The target is a VRR-NUC domain-containing protein.

Target sequence: MREKDIEEYLRKRAKEAGGKAYKFESPGNDGVPDRLVIFPGNNIYFVELKAPGKKPRPLQLKQMRDISSFGCEVLVIDSKDGVNEFIQEARGANG

Starting nanobody sequence: QWQLVESGGGLVQAGGSLRLSCTASGRTFSIAVYGWYRQTAGNEREWVAYISRRGFTKYADSVKGRFTISRDNAKNTVYLQMNSLKPEDTAVYYCAADLIYFPGTRDSDDYDSWGQGTPVTVSS

Co-folded model of the target and the binder:
């Protein structure tokens, strides 16, 4: 399973759950997360996608921790199970 | 970064209950995600439970229905309520914190901060 397979699954599951996954880019700021995933009700998530078992590079971790320290939701997904768990949280964080 | 202190461990008979606490300081409690792990001698740390920033919870299959993770942002504390304890639950229990959520993976190397552990022994 490759990163692109996980990306396609994320896009599909986000859409089914009433949200949308956007490609996120910040020119001049290397290492920002790949995706911005948005659901109704001001539910916004920065998502870094990786091939299974791969970890973010140090620059990516720095950007993600900076973004998270501002109070934004940041996550790393490397599997379809990770996408399923994320969608469950985004749809019903209280349960 | 976070300073995590576990408490509440001890000796309990099978079928009994314990509540573990993990108090966090040094950084803002409410922005972190937290996990509980356990470890027996000679083995890798085993994931037990996870709680997200918004209170979403997940459990290992071996503890599902018996353990409950919760968080109290006002007290800067994460709890693990352990019911119906079995001898195989015997371990040192660790809490962990990070700013990044890794859904679908529970690799202990993913967490930034760890407590020193609280031992739990369940006698048969």
């Amino acid at each position: 399973m490759r990163e692109k397979d996980i990306e396609e699954y994320l896009r599909k599951r986000a859409k089914e759950a009433g949200g949308k996954a956007y490609k996120f880019e910040s020119p001049g700021n290397d290492g920002v997360p790949d995706r911005l995933v948005i659901f109704p009700g001001n539910n916004i998530y920065f998502v870094e996608l990786k091939a299974p078992g791969k970890k973010p590079r140090p620059l990516q971790l720095k950007q993600m921790r900076d973004i998270s320290s501002f109070g934004c939701e940041v996550l790393v997904i490397d599997s379809k199970d990770g996408v399923n768990e994320f969608i469950q949280e985004a749809r019903g964080a209280n349960g | 970064q976070w300073q995590l202190v576990e408490s509440g461990g001890g000796l309990v008979q099978a079928g009994g209950s314990l509540r573990l606490s993990c108090t966090a300081s040094g950084r803002t409690f409410s922005i972190a995600v937290y996990g509980w792990y356990r470890q027996t001698a000679g083995n890798e740390r085993e994931w037990v439970a996870y709680i997200s920033r918004r209170g979403f919870t997940k459990y290992a299959d071996s503890v599902k229905g018996r353990f409950t993770i919760s968080r109290d942002n006002a007290k800067n504390t994460v709890y693990l309520q352990m019911n119906s304890l079995k001898p195989e639950d015997t371990a040192v229990y660790y809490c962990a914190a990070d700013l990044i959520y890794f859904p679908g993976t529970r690799d202990s190397d993913d967490y930034d901060s760890w407590g020193q552990g609280t031992p739990v022994t369940v006698s048969s």

All structures and binding effects described here are computed, not measured.

Due to R53H and Y101F, the predicted interaction is undermined. In the parent, the starting nanobody, Arg53 in CDR2 forms a salt bridge with target Glu73 and hydrogen-bonds to the backbone of Gly71 and Cys72. Tyr101 in CDR3 pairs its backbone with target Val74 and Val76 and hydrogen-bonds to Glu85 and Glu89. Both mutations remove polar groups, but the design has no reliable pose to show which loss matters.

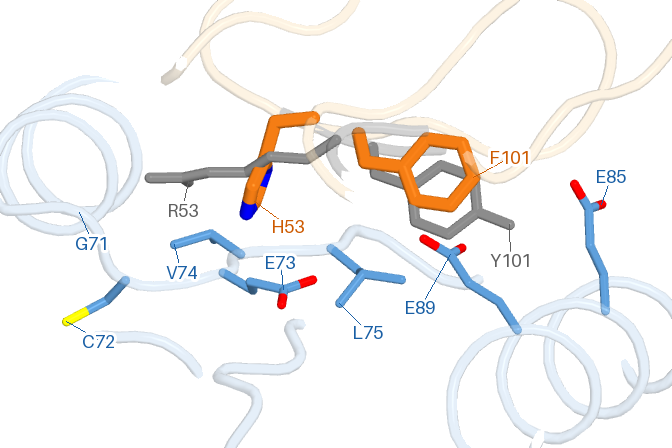
Y101F and R53H near target Glu73, Leu75 and Glu89, with old side chains gray, new ones orange and target residues blue. Each close-up shows one of several predicted models, with close polar atoms joined by dashes; the text goes by what most predictions agree on, which may be fewer bonds.

The likely effect of F56Q and G104Q is that predicted binding gets much weaker. Phe56 in CDR2 lies against target Gln88, Glu89 and Ala93, while the backbone of Gly104 in CDR3 hydrogen-bonds to target Glu85. The glutamines may cover that helix poorly or crowd the loop, though the new pose is uncertain.

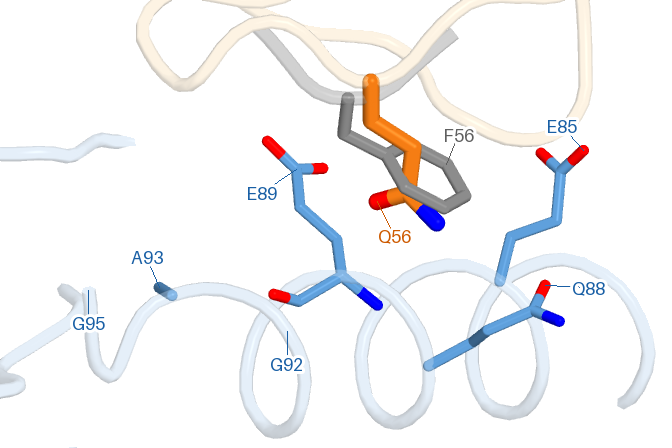
F56Q beside target Gln88, Glu89 and Ala93.

As for the design with F56L and P103N, it is predicted to bind worse. Leucine replaces the ring resting on the target helix, and asparagine replaces a CDR3 proline nestled among target Leu75, Ile77, Gly82 and Glu85. Poorer nonpolar packing is plausible, but no dependable pose confirms it.

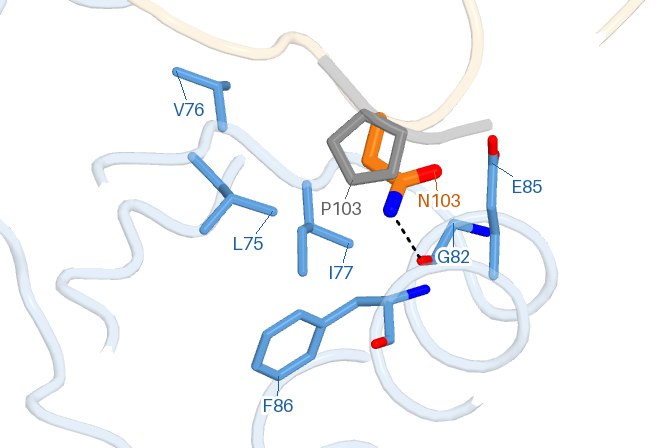
P103N among target Leu75, Ile77, Gly82 and Glu85.

With I100M and Y101F, the modelled interaction is weakened. The parent's Ile100 in CDR3 sits against target Met64, Arg65 and Leu75. Methionine is longer and more flexible, and phenylalanine lacks the tyrosine hydroxyl. Both mutations are conservative, yet the design cannot be placed reliably, leaving the cause open.

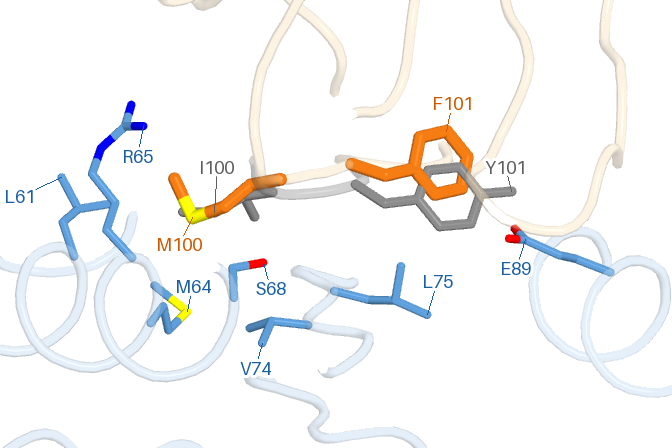
I100M and Y101F near target Met64, Arg65, Leu75 and Glu89.

The expected effect of R54F and R106Q is much weaker binding. Arg54 in CDR2 forms a salt bridge with target Glu73 and hydrogen-bonds to Asn43 and Tyr45, while Arg106 in CDR3 pairs with target Glu85. No trustworthy pose emerges, but removing two positive charges from opposite these glutamates is probably costly.

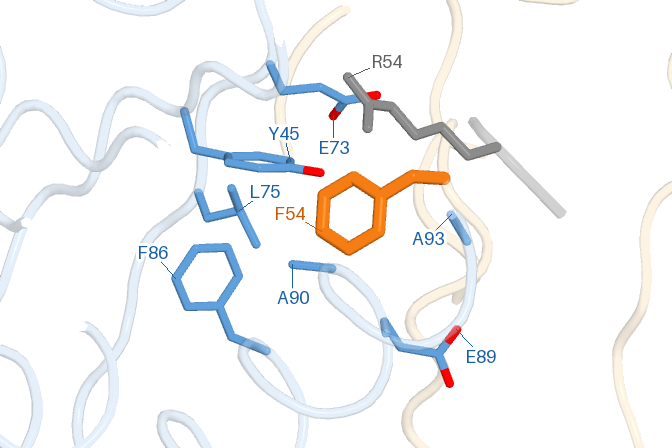
R54F near target Tyr45, Glu73 and Ala93.

The design with K58H and P103H is predicted to bind about as well as the parent, which is retained. His58 in CDR2 touches target Glu85 as lysine does. His103 gives up proline's contact with target Ile77 but reaches Phe86 and hydrogen-bonds to Val76, Glu85 and Glu89. Binder Tyr101 meanwhile loses its hold on Glu85, so gains and losses may cancel.

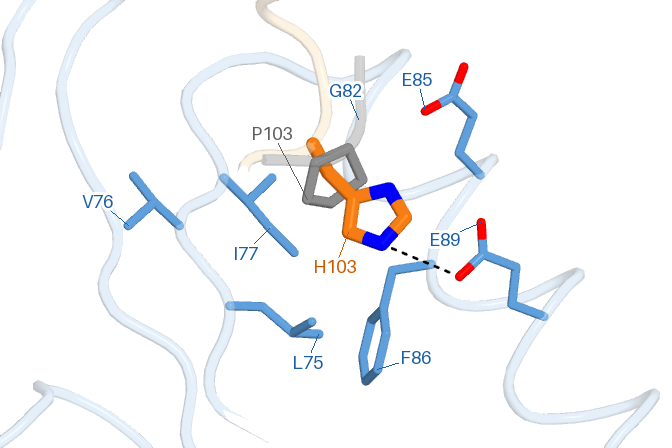
P103H among target Val76, Glu85, Phe86 and Glu89.

Due to F56K and I100E, the computed interaction is severely undermined. Two hydrophobic side chains become charged. Although target Arg65 is nearby, a glutamate at binder position 100 would also face target Met64 and Leu75, where shedding its water is probably unfavorable. The pose is too uncertain to check this.

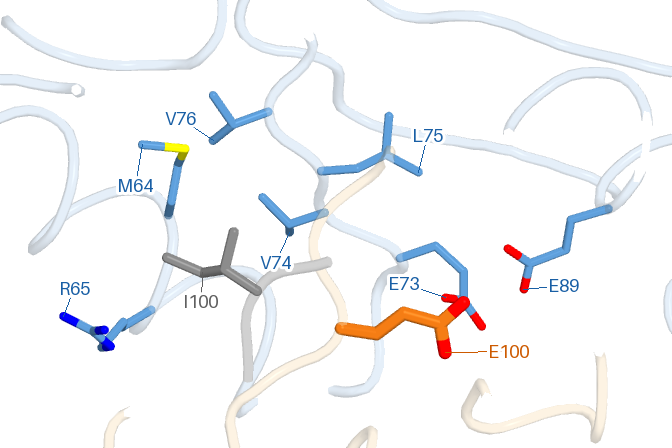
I100E laid onto the parent's pose, near target Met64, Arg65 and Leu75.

The predicted effect of Y101W and F102R is much stronger binding, and this design becomes the parent. Trp101 keeps the backbone pairing with target Val74 and Val76 and the packing against Leu75 and Glu89. It gives up tyrosine's hydrogen bonds to the glutamates but reaches target Phe86, while binder Tyr50 picks up a hydrogen bond to Glu85. Phe102 rests on target Val76, whereas Arg102 only grazes it and Leu61. The larger ring at 101 seems the likelier source of the gain, although the mutations are not tested separately.

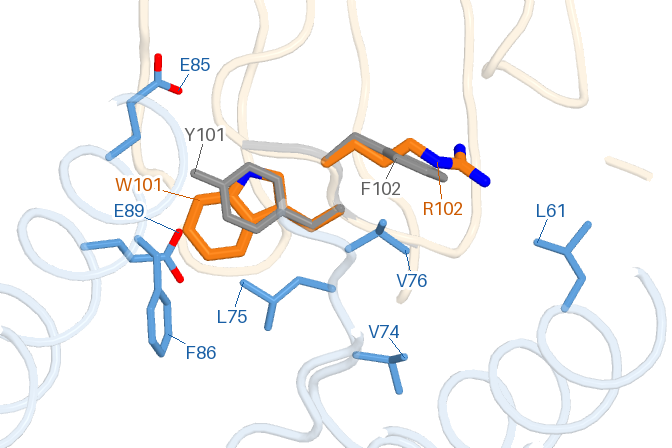
Y101W and F102R near target Leu75, Val76, Phe86 and Glu89.

For the design with R53I and P103I, the prediction is far worse binding. Isoleucine cannot reproduce the hydrogen bonds from the Arg53 side chain to target Ser68, Gly71 and Cys72. At 103, its branched shape may fit poorly where proline meets target Leu75 and Gly82. Without a reliable pose, both explanations are tentative.

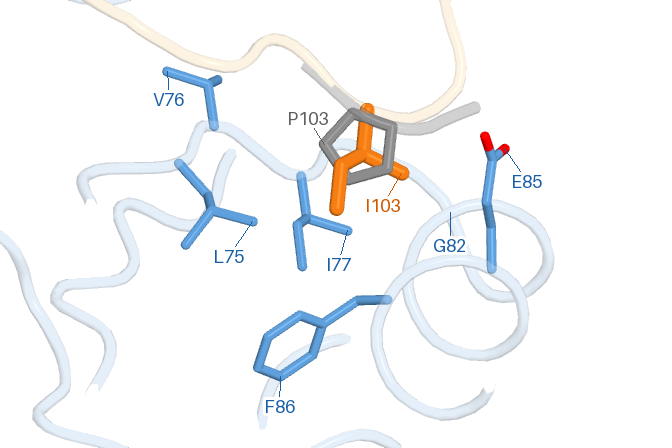
P103I among target Leu75, Ile77, Gly82 and Glu85.

With I100D and T105R, the modelled interaction is badly weakened, and the pose shifts. Asp100 loses isoleucine's packing against target Met64 and Arg65 and ends up near Glu73 and Glu89. In CDR3, Thr105 only brushes target Asp78, whereas Arg105 approaches target Lys55. Each new side chain thus meets its own charge, suggesting repulsion on top of lost packing.

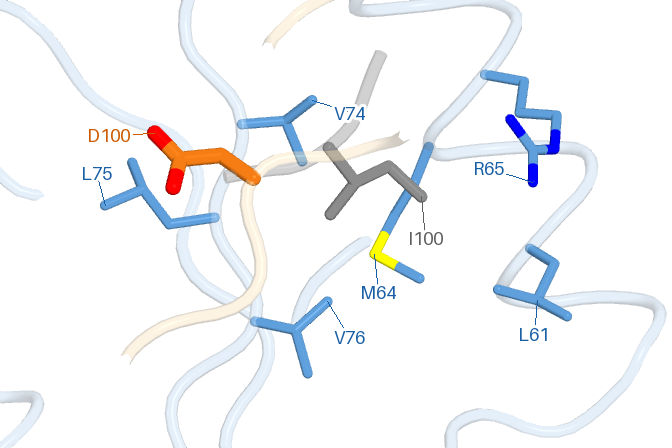
I100D near target Met64, Arg65, Leu75 and Val76.

The expected effect of R54N and F56Y is weaker binding. Asn54 hydrogen-bonds to target Glu73 and Glu89 but lacks arginine's salt bridge and its reach to Asn43 and Tyr45. Tyr56 keeps the ring on the target helix, adding contact with Glu85 and a hydrogen bond to Gln88. These additions may be too little to replace the long, charged arginine.

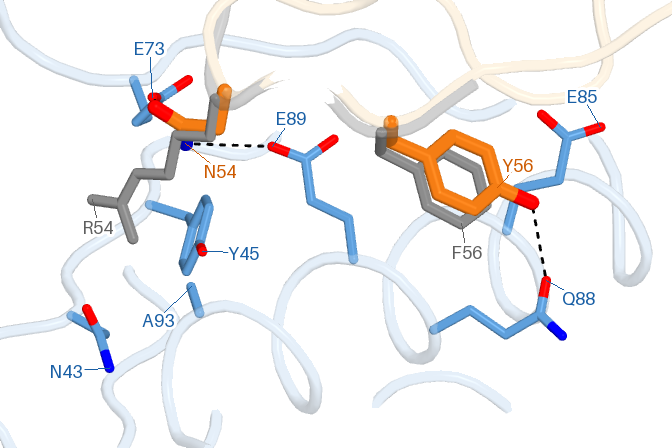
R54N and F56Y near target Asn43, Tyr45, Glu73 and Gln88.

The design with I31L and L99G is predicted to bind better and becomes the parent. In CDR1, Ile31 scarcely reaches the target, whereas Leu31 settles against its Ser69 and Gly71. In CDR3, Gly99 loses leucine's packing against target Arg65 and Ser68 but keeps the backbone hydrogen bond to Ser68. Binder Asp112 gains a salt bridge with Arg65, perhaps because removing the leucine makes room.

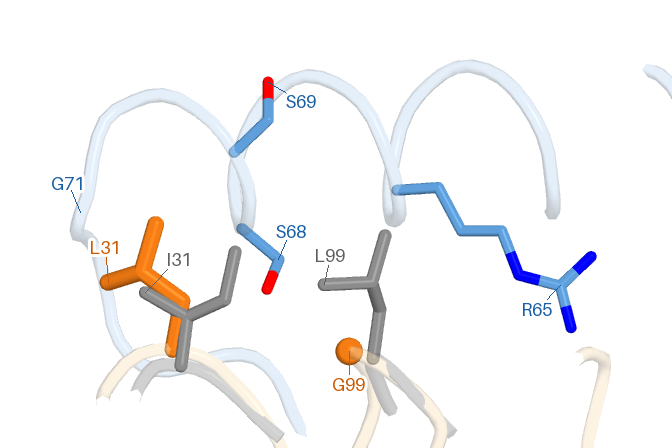
L99G and I31L near target Arg65, Ser68, Ser69 and Gly71.

Due to S52T and D110N, the predicted interaction is reinforced, and both mutations carry forward. Thr52 in CDR2 keeps serine's hydrogen bond to target Glu89, and Asn110 in CDR3 turns a salt bridge with target Lys55 into a hydrogen bond. Binder Lys58 gains a hydrogen bond to target Gln88, while binder Arg53 loses packing against target Glu73. These small exchanges do not clearly explain the gain.

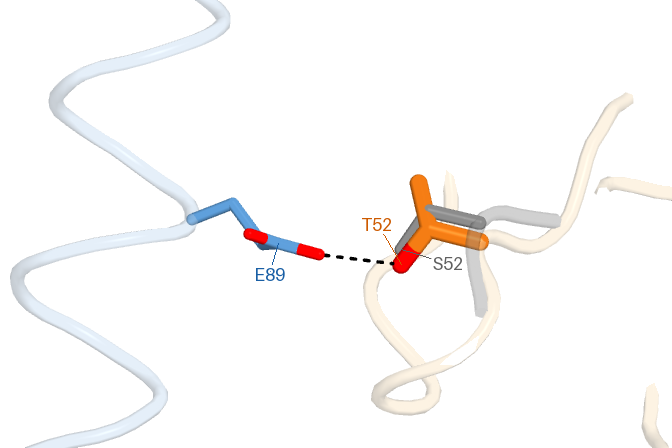
S52T beside target Glu89.

The computed effect of F56H and D98E is much weaker binding. Phe56 spans target Glu85, Gln88 and Glu89, but the smaller, more polar His56 touches only Glu89, and binder Lys58 loses its bond to Gln88. Glu98 in CDR3 preserves aspartate's salt bridge with target Arg65, so the contacts point toward position 56 without proving it responsible.

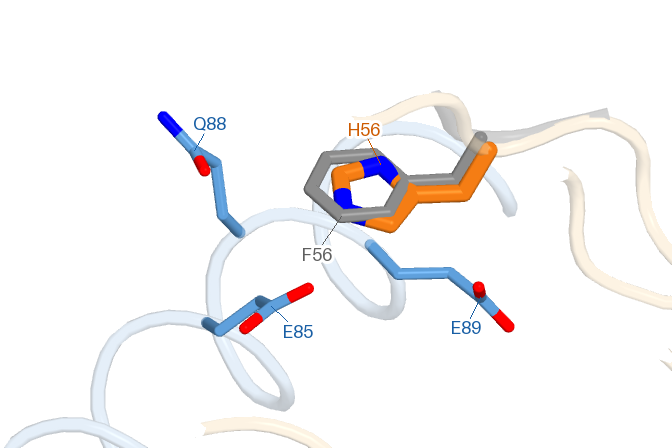
F56H beside target Glu85, Gln88 and Glu89.

As for the design with I100V and D112E, it is predicted to bind about the same, and the parent stays. The shorter Val100 loses target Val74 but still meets Met64, Arg65 and Leu75. Glu112 in CDR3 keeps the salt bridge with target Arg65, and binder Arg53 gains one with target Glu73, possibly offsetting the lost packing.

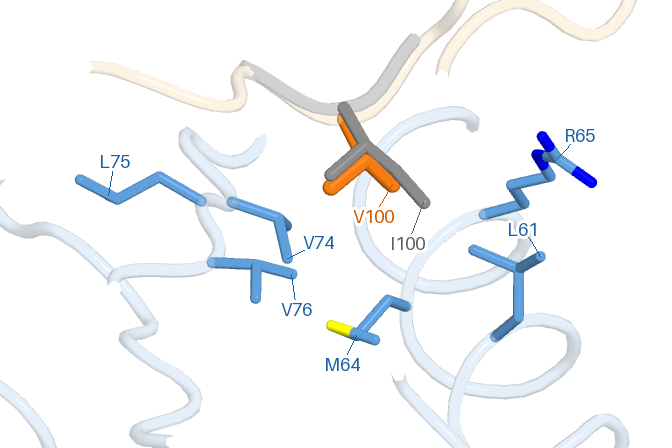
I100V near target Met64, Arg65, Val74 and Leu75.

With K58A and I100V, the modelled interaction is undermined. Ala58 cannot make lysine's hydrogen bond to target Gln88 and hardly reaches Glu85. Val100 again loses target Val74, and binder Asp112 loses its salt bridge with target Arg65, although binder Asn110 gains a backbone hydrogen bond there. Since valine is tolerated alongside D112E, the missing lysine is the likelier cause.

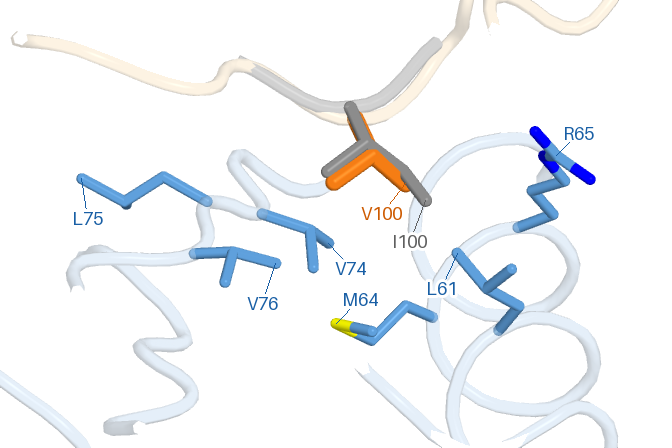
I100V with target Leu61, Met64, Arg65 and Val74.

The expected effect of F56Y and I100V is that binding gets weaker. Tyr56 hydrogen-bonds to target Gln88 but no longer rests on Glu85, and binder Lys58 loses its own bond to Gln88. The hydroxyl may simply trade one bond for another, while Val100 again falls short of target Val74.

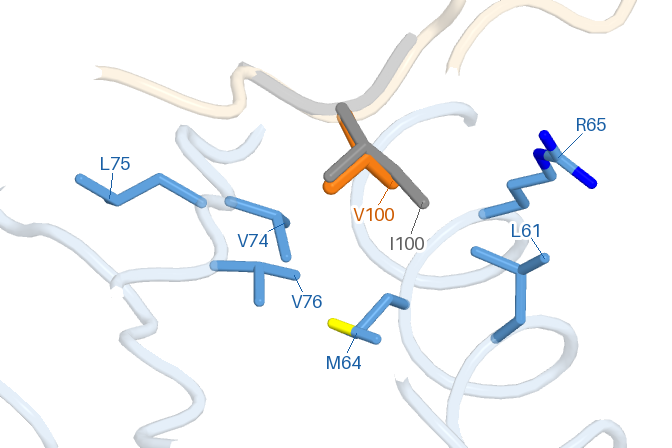
I100V beside target Met64, Val74, Leu75 and Val76.

For the design with T52Y and F56N, the prediction is far worse binding. Tyr52 hydrogen-bonds to target Glu85 instead of Glu89, and binder Tyr50 loses its bond to Glu85. Asn56 bonds to target Glu89 but no longer covers Glu85 or Gln88. A ring at 52 apparently does not make up for the one removed at 56.

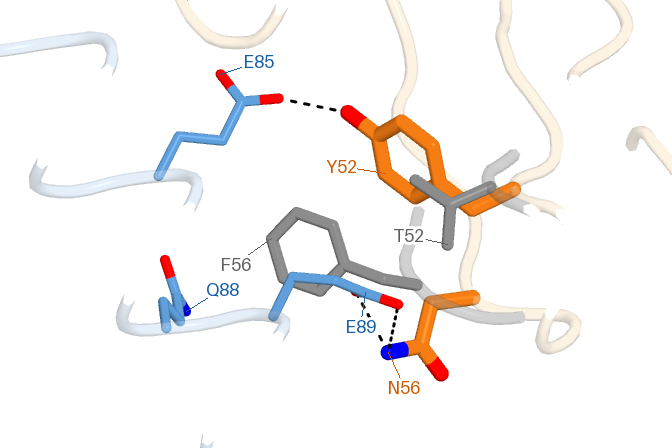
F56N and T52Y beside target Glu85, Gln88 and Glu89.

The best design overall carries I31L, S52T, L99G, Y101W, F102R and D110N. It has a confidently modelled interface and is predicted to bind far better than the starting nanobody.

Final sequence: QWQLVESGGGLVQAGGSLRLSCTASGRTFSLAVYGWYRQTAGNEREWVAYITRRGFTKYADSVKGRFTISRDNAKNTVYLQMNSLKPEDTAVYYCAADGIWRPGTRDSDNYDSWGQGTPVTVSS

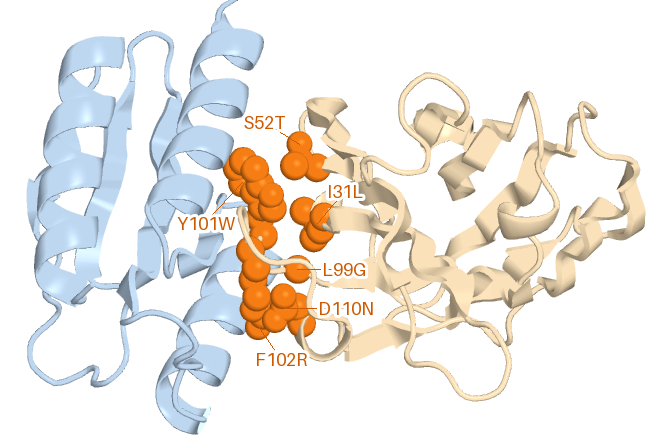
The whole final complex, with the target pale blue, the binder pale orange and side chains that differ from the start as orange spheres.

The predictions favor a binder whose CDR3 pairs its backbone with target Val74 and Val76 and surrounds Leu75 with nonpolar side chains: isoleucine at 100, tryptophan at 101 and proline at 103. Valine at 100 and histidine at 103 are each tolerated in one pairing, without gain. Binder Arg102 ends up near the like-charged target Arg65, so its value is uncertain.

In CDR2, they favor arginines at 53 and 54 facing the target's Gly71 to Glu73 loop, with a small hydroxyl side chain at 52, phenylalanine at 56 and lysine at 58 along the helix bearing target Glu85, Gln88 and Glu89. Elsewhere, the favored binder combines leucine at 31 with glycine at 99 and keeps acidic residues at 98 and 112 beside target Arg65.

The changes to avoid are acidic side chains at 100, loss of either CDR2 arginine and replacement of Phe56, even by tyrosine. Every design with one of these is predicted to bind worse, though mutations always come in pairs, so each single-position preference remains an inference.